The target was the flagellar protein FlgN from Bdellovibrionota.

Target sequence: MEEESDQEDCEVERPLSQIHEALQRLVGLHRQLLDTVRMEREALVQADAPRIQEATCAKQALIEAIRQAESERLKRTGELALLWKKPLRELTITNIVLAIQGVDPKSAEQFRSIQNTLVIMVQRISDQNRDNQTFVERSLEHVKNMKKNVLGESAPKTNTYTQQGQRSNPVAGARLISKEA

Starting minibinder, 94 residues: MSEEAKELIEEIDELLDKLYVKLRELEYIVIVPGDQKKIILEIKEQIEEIKEKLEERLERAIASGLEEEVKKRKEEFEKYIKEFEEIMEEWKKQ

Predicted complex (target, then binder):
Amino acid sequence: MEEESDQEDCEVERPLSQIHEALQRLVGLHRQLLDTVRMEREALVQADAPRIQEATCAKQALIEAIRQAESERLKRTGELALLWKKPLRELTITNIVLAIQGVDPKSAEQFRSIQNTLVIMVQRISDQNRDNQTFVERSLEHVKNMKKNVLGESAPKTNTYTQQGQRSNPVAGARLISKEA
Amino acid sequence: MSEEAKELIEEIDELLDKLYVKLRELEYIVIVPGDQKKIILEIKEQIEEIKEKLEERLERAIASGLEEEVKKRKEEFEKYIKEFEEIMEEWKKQ
């Protein structure tokens, strides 16, 4: 049983290290995102519009950075997939841990630990975001009820056109199908 | 197995990898805060395009006698499409 894998084992150390570095960066970015979503809740409670806007801008920047870090992780995972001769979609962090557990249990534990941390952080961010959204919805409902009681419900300002997606251009185009036969 | 069959299976694998990547991207972007509607709709269109390509190639593979070769790939595809539908339903609730 020839050990062709000795050279491949050396070659996989670099993508494995790069995947780990990207995961570490993802952890840091998610910590910042969680902090930002928590600050958003504080600003919402205080009705502090400038701070709400600041949190919105920070969230968008962090999401873009997270997408870039995830793209880097997937790129390095694709390099590993070529070396292991497996499809990219099979190289989940769990499967990477299983593949290296016997030869490098320290690295396997590092990957497992980061995966657990990311799962928990994503869950906390999602929970806080849902709580913030519920807070906004209840606050808007309360304002609507107060306006009805005071004003006898005339049309609320409506407005003005809003720019959001109700606009205008939802859609018209027929979608072109790329039919490459 | 013929070269044509190998190429078809490779195309299916490449499309499944692309679908997987886009699903993970969509899954994440839908649950994070912010106004990401434009990005979500772009990813949705990309997934629908990949879905159509996969459906066509899986049908050709089965018609060409490769049903056992692509059985797991078809199961993966169906699982990914179910995930896609669940993600979009969750997004619509927001």
């Amino acid at each position: 049983m020839e050990e062709e894998s000795d050279q491949e084992d050396c070659e996989v150390e670099r993508p494995l290290s790069q995947i780990h570095e990207a995961l570490q960066r993802l952890v840091g970015l998610h910590r910042q995102l969680l902090d930002t979503v928590r600050m958003e809740r504080e600003a919402l409670v205080q009705a502090d519009a400038p701070r709400i806007q600041e949190a919105t801008c920070a969230k968008q920047a962090l999401i873009e950075a997270i997408r870039q870090a995830e793209s880097e992780r997937l790129k390095r995972t694709g390099e590993l997939a070529l070396l292991w001769k497996k499809p990219l979609r099979e190289l989940t962090i769990t499967n990477i841990v299983l593949a290296i557990q016997g030869v490098d249990p320290k690295s396997a534990e590092q990957f497992r630990s980061i995966q657990n941390t990311l799962v928990i952080m994503v869950q906390r961010i999602s929970d806080q975001n849902r709580d913030n959204q519920t807070f906004v919805e209840r606050s808007l409902e309360h304002v609507k009820n107060m306006k009805k009681n005071v004003l006898g419900e005339s049309a609320p300002k409506t407005n003005t056109y809003t720019q959001q997606g109700q606009r205008s251009n939802p859609v018209a185009g027929a979608r072109l199908i790329s039919k490459e036969a | 197995m013929s070269e044509e069959a190998k190429e078809l299976i490779e195309e299916i694998d490449e499309l499944l990898d692309k679908l997987y990547v886009k699903l993970r991207e969509l899954e994440y972007i839908v649950i994070v805060p912010g106004d990401q509607k434009k990005i979500i709709l772009e990813i949705k269109e990309q997934i629908e395009e990949i879905k159509e390509k996969l459906e066509e190639r899986l049908e050709r593979a089965i018609a060409s006698g490769l049903e056992e070769e692509v059985k797991k790939r078809k199961e993966e595809f169906e699982k990914y499409i179910k995930e896609f539908e669940e993600i979009m339903e969750e997004w619509k609730k927001q």

All structures and binding effects described here are computed estimates, which only experiments could confirm.

## Round 1: I39F

The substitution I39F, in the binder's second helix, lowered predicted affinity. Isoleucine had only grazed target R67, and the larger phenylalanine did no more. The binder shifted and brought its I31 against target V122, but these contacts did not explain the loss. The starting design remained the incumbent, the best design so far and the basis for the next round.

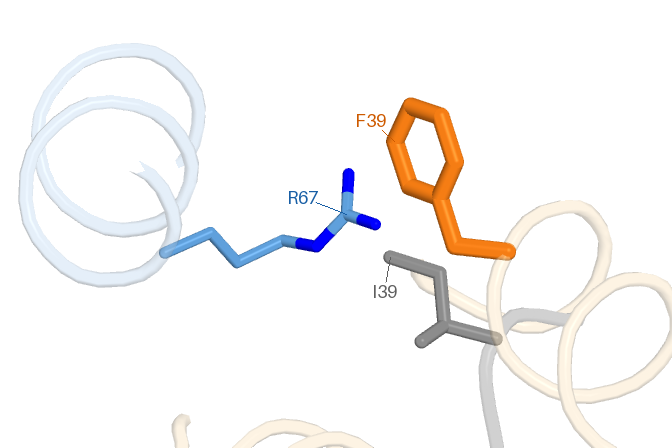
Binder substitution I39F beside target R67, with the old side chain in gray, the new one in orange and the target residue in blue. These views use one predicted model apiece and draw its polar contacts as dashes; some don't hold up in repeat predictions, and the text doesn't count them.

## Round 2: L16F

With L16F in helix 1, predicted affinity fell sharply. Leucine had rested against target R89, whereas phenylalanine found no lasting partner. The binder moved toward target A172 and L176 and lost two hydrogen bonds, from its D17 to the backbone of target R89 and from its Y28 to target H30. The rigid ring probably fitted poorly where leucine had sat.

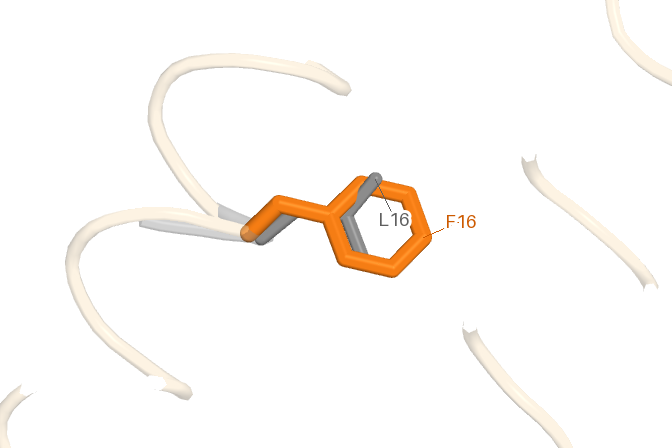
L16F, with the old binder laid onto the new pose and no target residue near enough to draw.

## Round 3: V21L and E76D

V21L in helix 1 was paired with E76D in helix 3, and predicted affinity dropped steeply. Both positions kept their partners: L21 packed against target L74, and D76 formed a salt bridge with target R89. However, the pose changed, and binder D17 no longer packed against target L88. Either the larger hydrophobic side chain or the shorter acid could have been responsible.

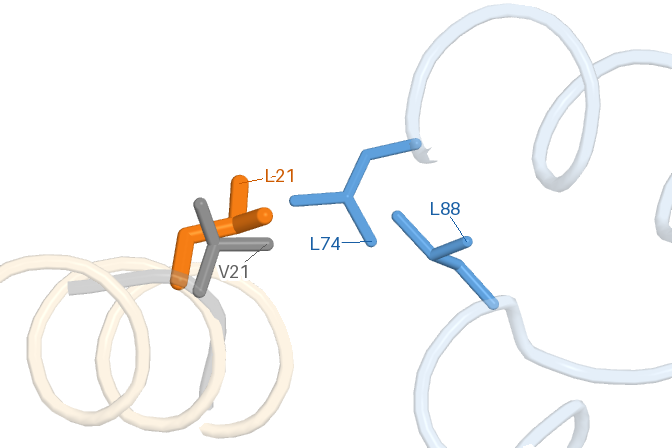
V21L with target L74 and L88.

## Round 4: E76K

A charge reversal in helix 3, E76K, brought a large fall in predicted affinity. Glutamate had formed a salt bridge with target R89, which lysine merely brushed, as might be expected of two positive side chains. Binder D17 again lost its packing on target L88. New contacts with target E70 and R67 apparently could not compensate.

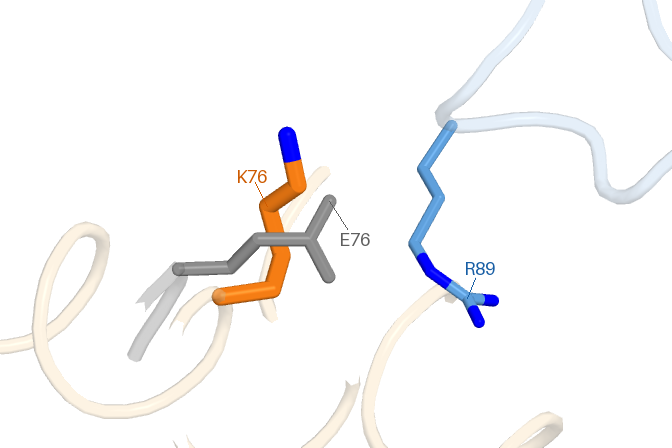
E76K with target R89.

## Round 5: D13E and L16Q

Helix 1 received D13E and L16Q together, and predicted affinity fell far below the incumbent's. E13 preserved the salt bridge to target R89 but lost the backbone hydrogen bond. Q16 still lay against that arginine, though with a polar side chain in place of a hydrophobic one. The binder also shifted, reaching target R175 and L176. Either substitution may have loosened the fit around the arginine.

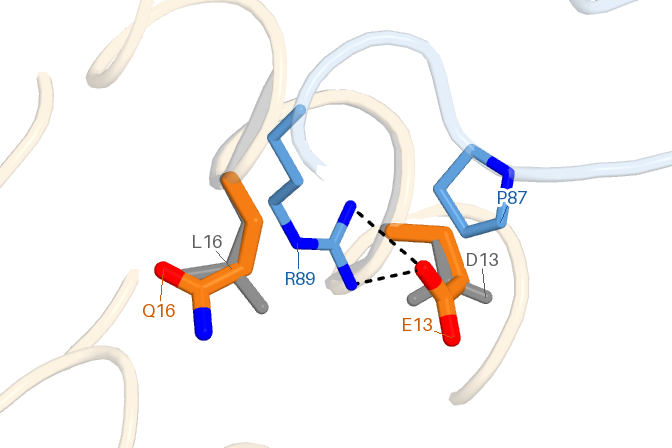
D13E and L16Q with target P87 and R89, the old binder superimposed on the new pose.

## Round 6: I43F

After I43F in helix 2, predicted affinity fell. Isoleucine's faint contact with target R67 disappeared, and phenylalanine made no stable replacement. The repositioned binder gained contacts with target E70, R175 and L176, but its V21 left target L74 and its Y28 lost the hydrogen bond to target H30. The cost therefore seemed to arise away from the substituted residue.

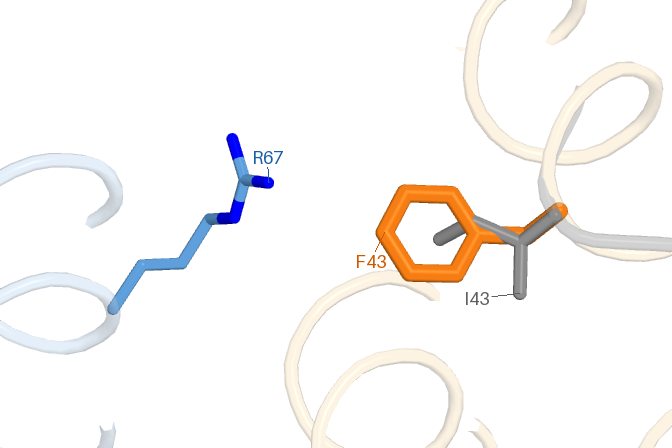
I43F with target R67, the old binder laid onto the new pose.

## Round 7: D17L

D17L, in helix 1, sent predicted affinity down sharply. Aspartate had hydrogen-bonded to the backbone of target L88 and R89, packed against the former and made a salt bridge with the latter. Leucine has a similar shape, but its side chain offers neither charge nor hydrogen-bond acceptors. The variant could not be placed reliably on the target, suggesting that D17 was an anchor.

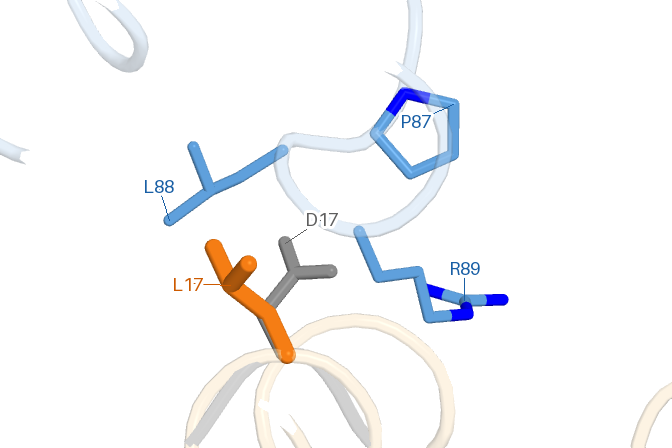
D17L laid onto the earlier design's pose, with target P87, L88 and R89.

## Round 8: K37F and E49D

Two helix 2 substitutions, K37F and E49D, together reduced predicted affinity. Neither position touched the target consistently, before or after. The pose nevertheless moved, and binder Y28 gained packing on target E70 while losing its hydrogen bond to target H30. That loss may have mattered, but the contacts did not reveal why it happened.

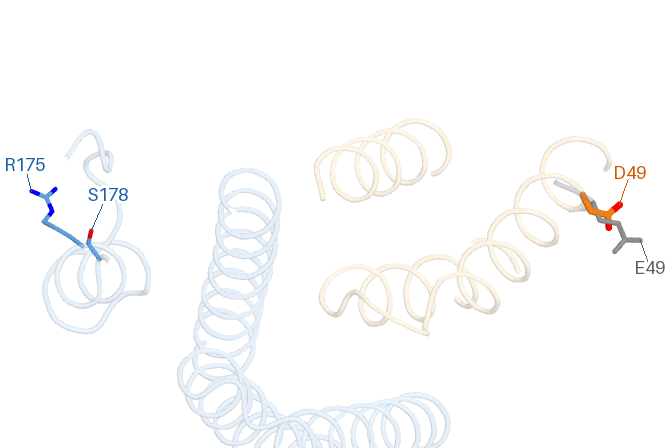
E49D with target R175 and S178.

## Round 9: L16G and Y80K

Combining L16G in helix 1 with Y80K in helix 3 made predicted affinity fall steeply. Both original side chains had packed against target R89, and neither replacement held any contact. Binder Y28 also lost its hydrogen bond to target H30. Glycine removes packing surface and tends to destabilize helices, while lysine adds positive charge near the arginine, so both could have contributed.

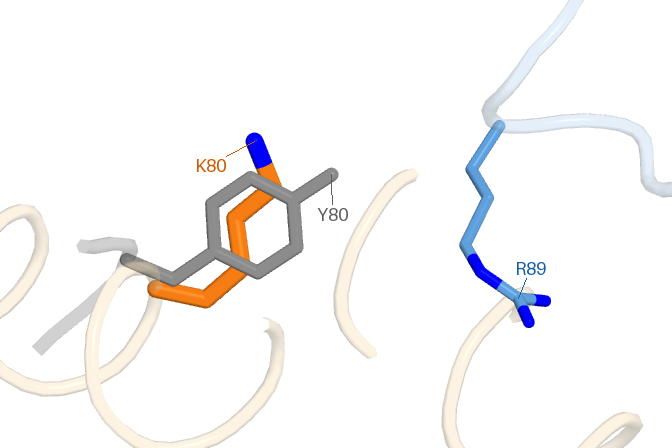
Y80K with target R89.

## Round 10: D17W and E49T

When D17W in helix 1 accompanied E49T in helix 2, predicted affinity fell by a wide margin. As in round 7, no dependable pose emerged. Binder E49 had no regular target partner, so the likelier cause was the loss of aspartate's polar interactions with target L88 and R89, although the pairing prevented a firm attribution.

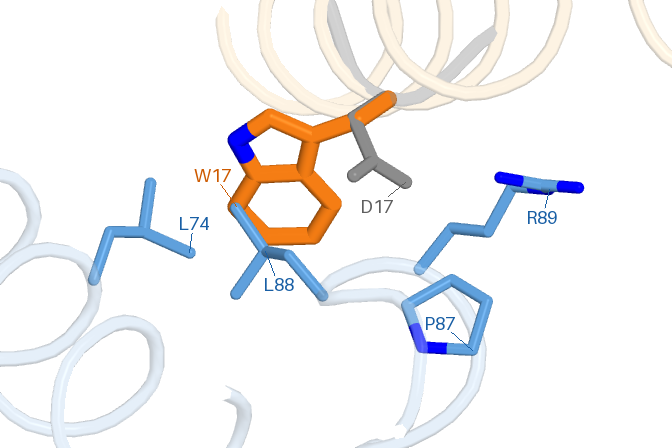
D17W laid onto the earlier design's pose, with target L74, P87, L88 and R89.

## Round 11: R73D

R73D reversed a charge in helix 3, and predicted affinity declined. Locally the chemistry looked favorable, since a positive residue close to target R89 became its salt-bridge partner. Yet the binder shifted, gaining packing on target E70 and V122 while its Y28 lost the hydrogen bond to target H30. The rearrangement may have cost more than the bridge supplied. The starting design was still the incumbent.

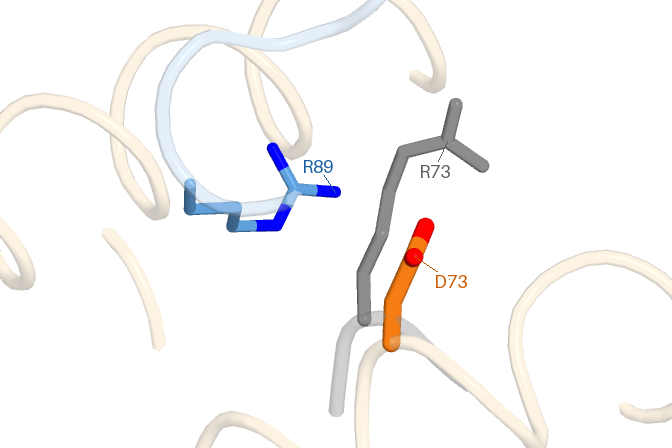
R73D with target R89.

## Round 12: E25D and D35N

With E25D in helix 1 and D35N in the following loop, predicted affinity rose. The shorter D25 kept the salt bridge to target R67, and the neutral N35 lightly touched target Q60, where aspartate had lacked a partner. Binder I29 also came to rest against target R67. Closer packing around this arginine was a plausible explanation, though neither substitution was tested alone. Both were carried into the new incumbent.

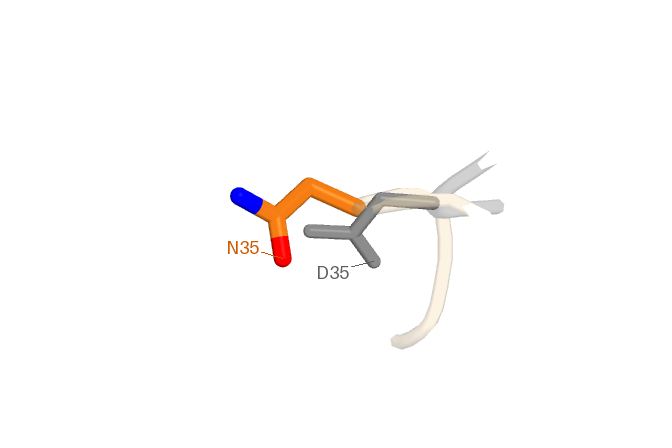
D35N, with no target residue close enough to draw.

## Round 13: I31F

I31F, near the end of helix 1, raised predicted affinity. Isoleucine had packed against target V122 and made a backbone hydrogen bond with target N129. F31 instead made one with target S126. In the adjusted pose, binder V32 settled onto target V122 and I125, while binder P33 exchanged packing on target N129 for target I63. The benefit was probably indirect, with neighboring residues fitting better against hydrophobic surface. This variant became the incumbent.

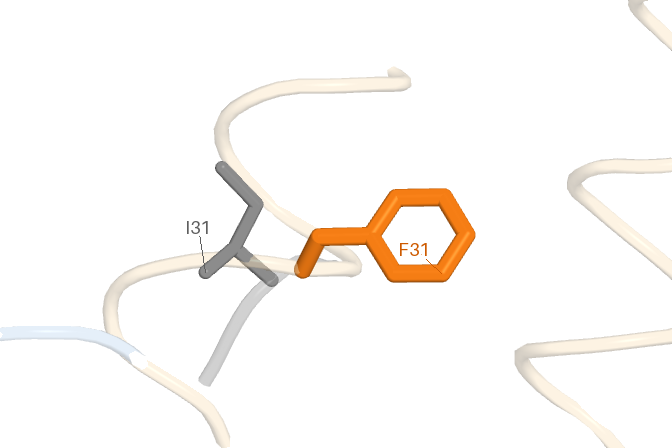
I31F, with the old binder laid onto the new pose and no target residue within drawing range.

## Round 14: F31Y

Adding a hydroxyl through F31Y left predicted affinity essentially unchanged. Tyrosine retained the backbone hydrogen bond with target S126 and added packing against target N169 and A172. Those extra contacts apparently offered little net benefit, and the incumbent kept F31.

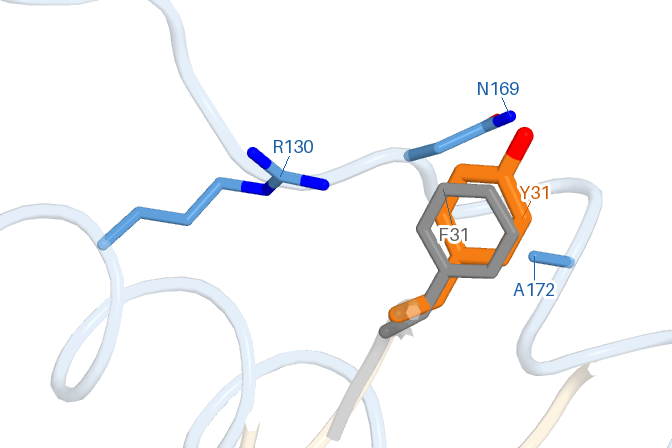
F31Y with target R130, N169 and A172, the old binder superimposed on the new pose.

## Round 15: Y28L and P33L

Y28L in helix 1 and P33L in the adjoining loop produced a fall in predicted affinity. Binder L28 still packed on target I66 and reached target R67 and L176, but lost both the packing and the hydrogen bond with target H30. Binder L33 stayed against target I63 without the backbone hydrogen bond to target N129. Losing tyrosine's hydroxyl-bearing ring or proline's rigidity could each have hurt, and neither substitution was kept.

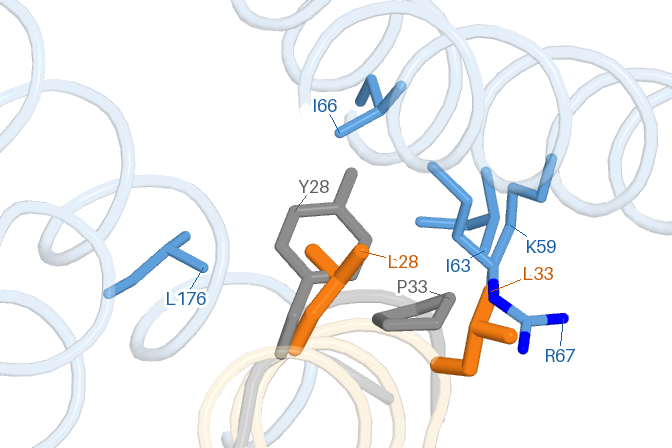
Y28L and P33L with target K59, I63, I66, R67 and L176, the old binder laid onto the new pose.

## The final design

The best design came from round 13 and carried E25D, I31F and D35N. Its predicted affinity was far above the starting design's, and its interface was modelled with confidence.

Final sequence: MSEEAKELIEEIDELLDKLYVKLRDLEYIVFVPGNQKKIILEIKEQIEEIKEKLEERLERAIASGLEEEVKKRKEEFEKYIKEFEEIMEEWKKQ

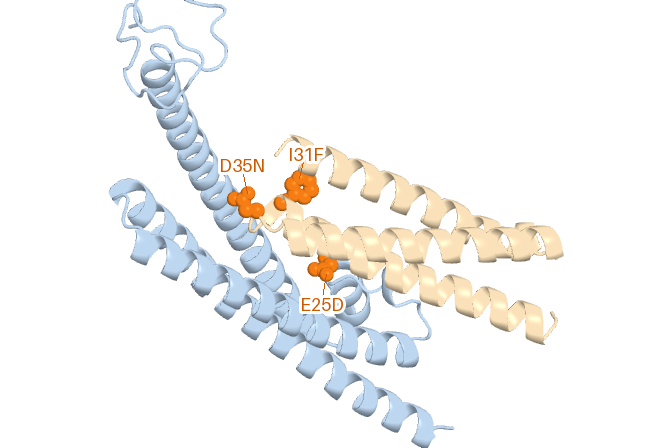
The final complex, with the target in pale blue, the binder in pale orange and the side chains changed by E25D, I31F and D35N as orange spheres.

## What FlgN wants from a binder

The predictions favored surrounding target R89 with both acids and packing surface. Binder D13, D17 and E76 supplied negative charge, while L16, Y20 and Y80 lay against the arginine. Aspartate at position 17 appeared especially important, probably because it also engaged the target's loop backbone.

Farther along helix 1, the preferred design placed a small hydrophobic V21 on target L74, an acidic D25 and hydrophobic I29 on target R67, and Y28 on target H30 and I66. Phenylalanine or tyrosine suited binder position 31. Beside it, V32 and P33 covered target V122, I125 and I63 and made backbone hydrogen bonds with target N129. Neutral N35 in the binder's loop was favored only as part of a pair with D25.

The predictions argued against hydrophobic replacements at binder position 17, lysine at 76, and phenylalanine at 16, 39 or 43. Extra contacts, even a salt bridge, did not guarantee a gain, and every variant that lost the hydrogen bond between binder Y28 and target H30 had lower predicted affinity.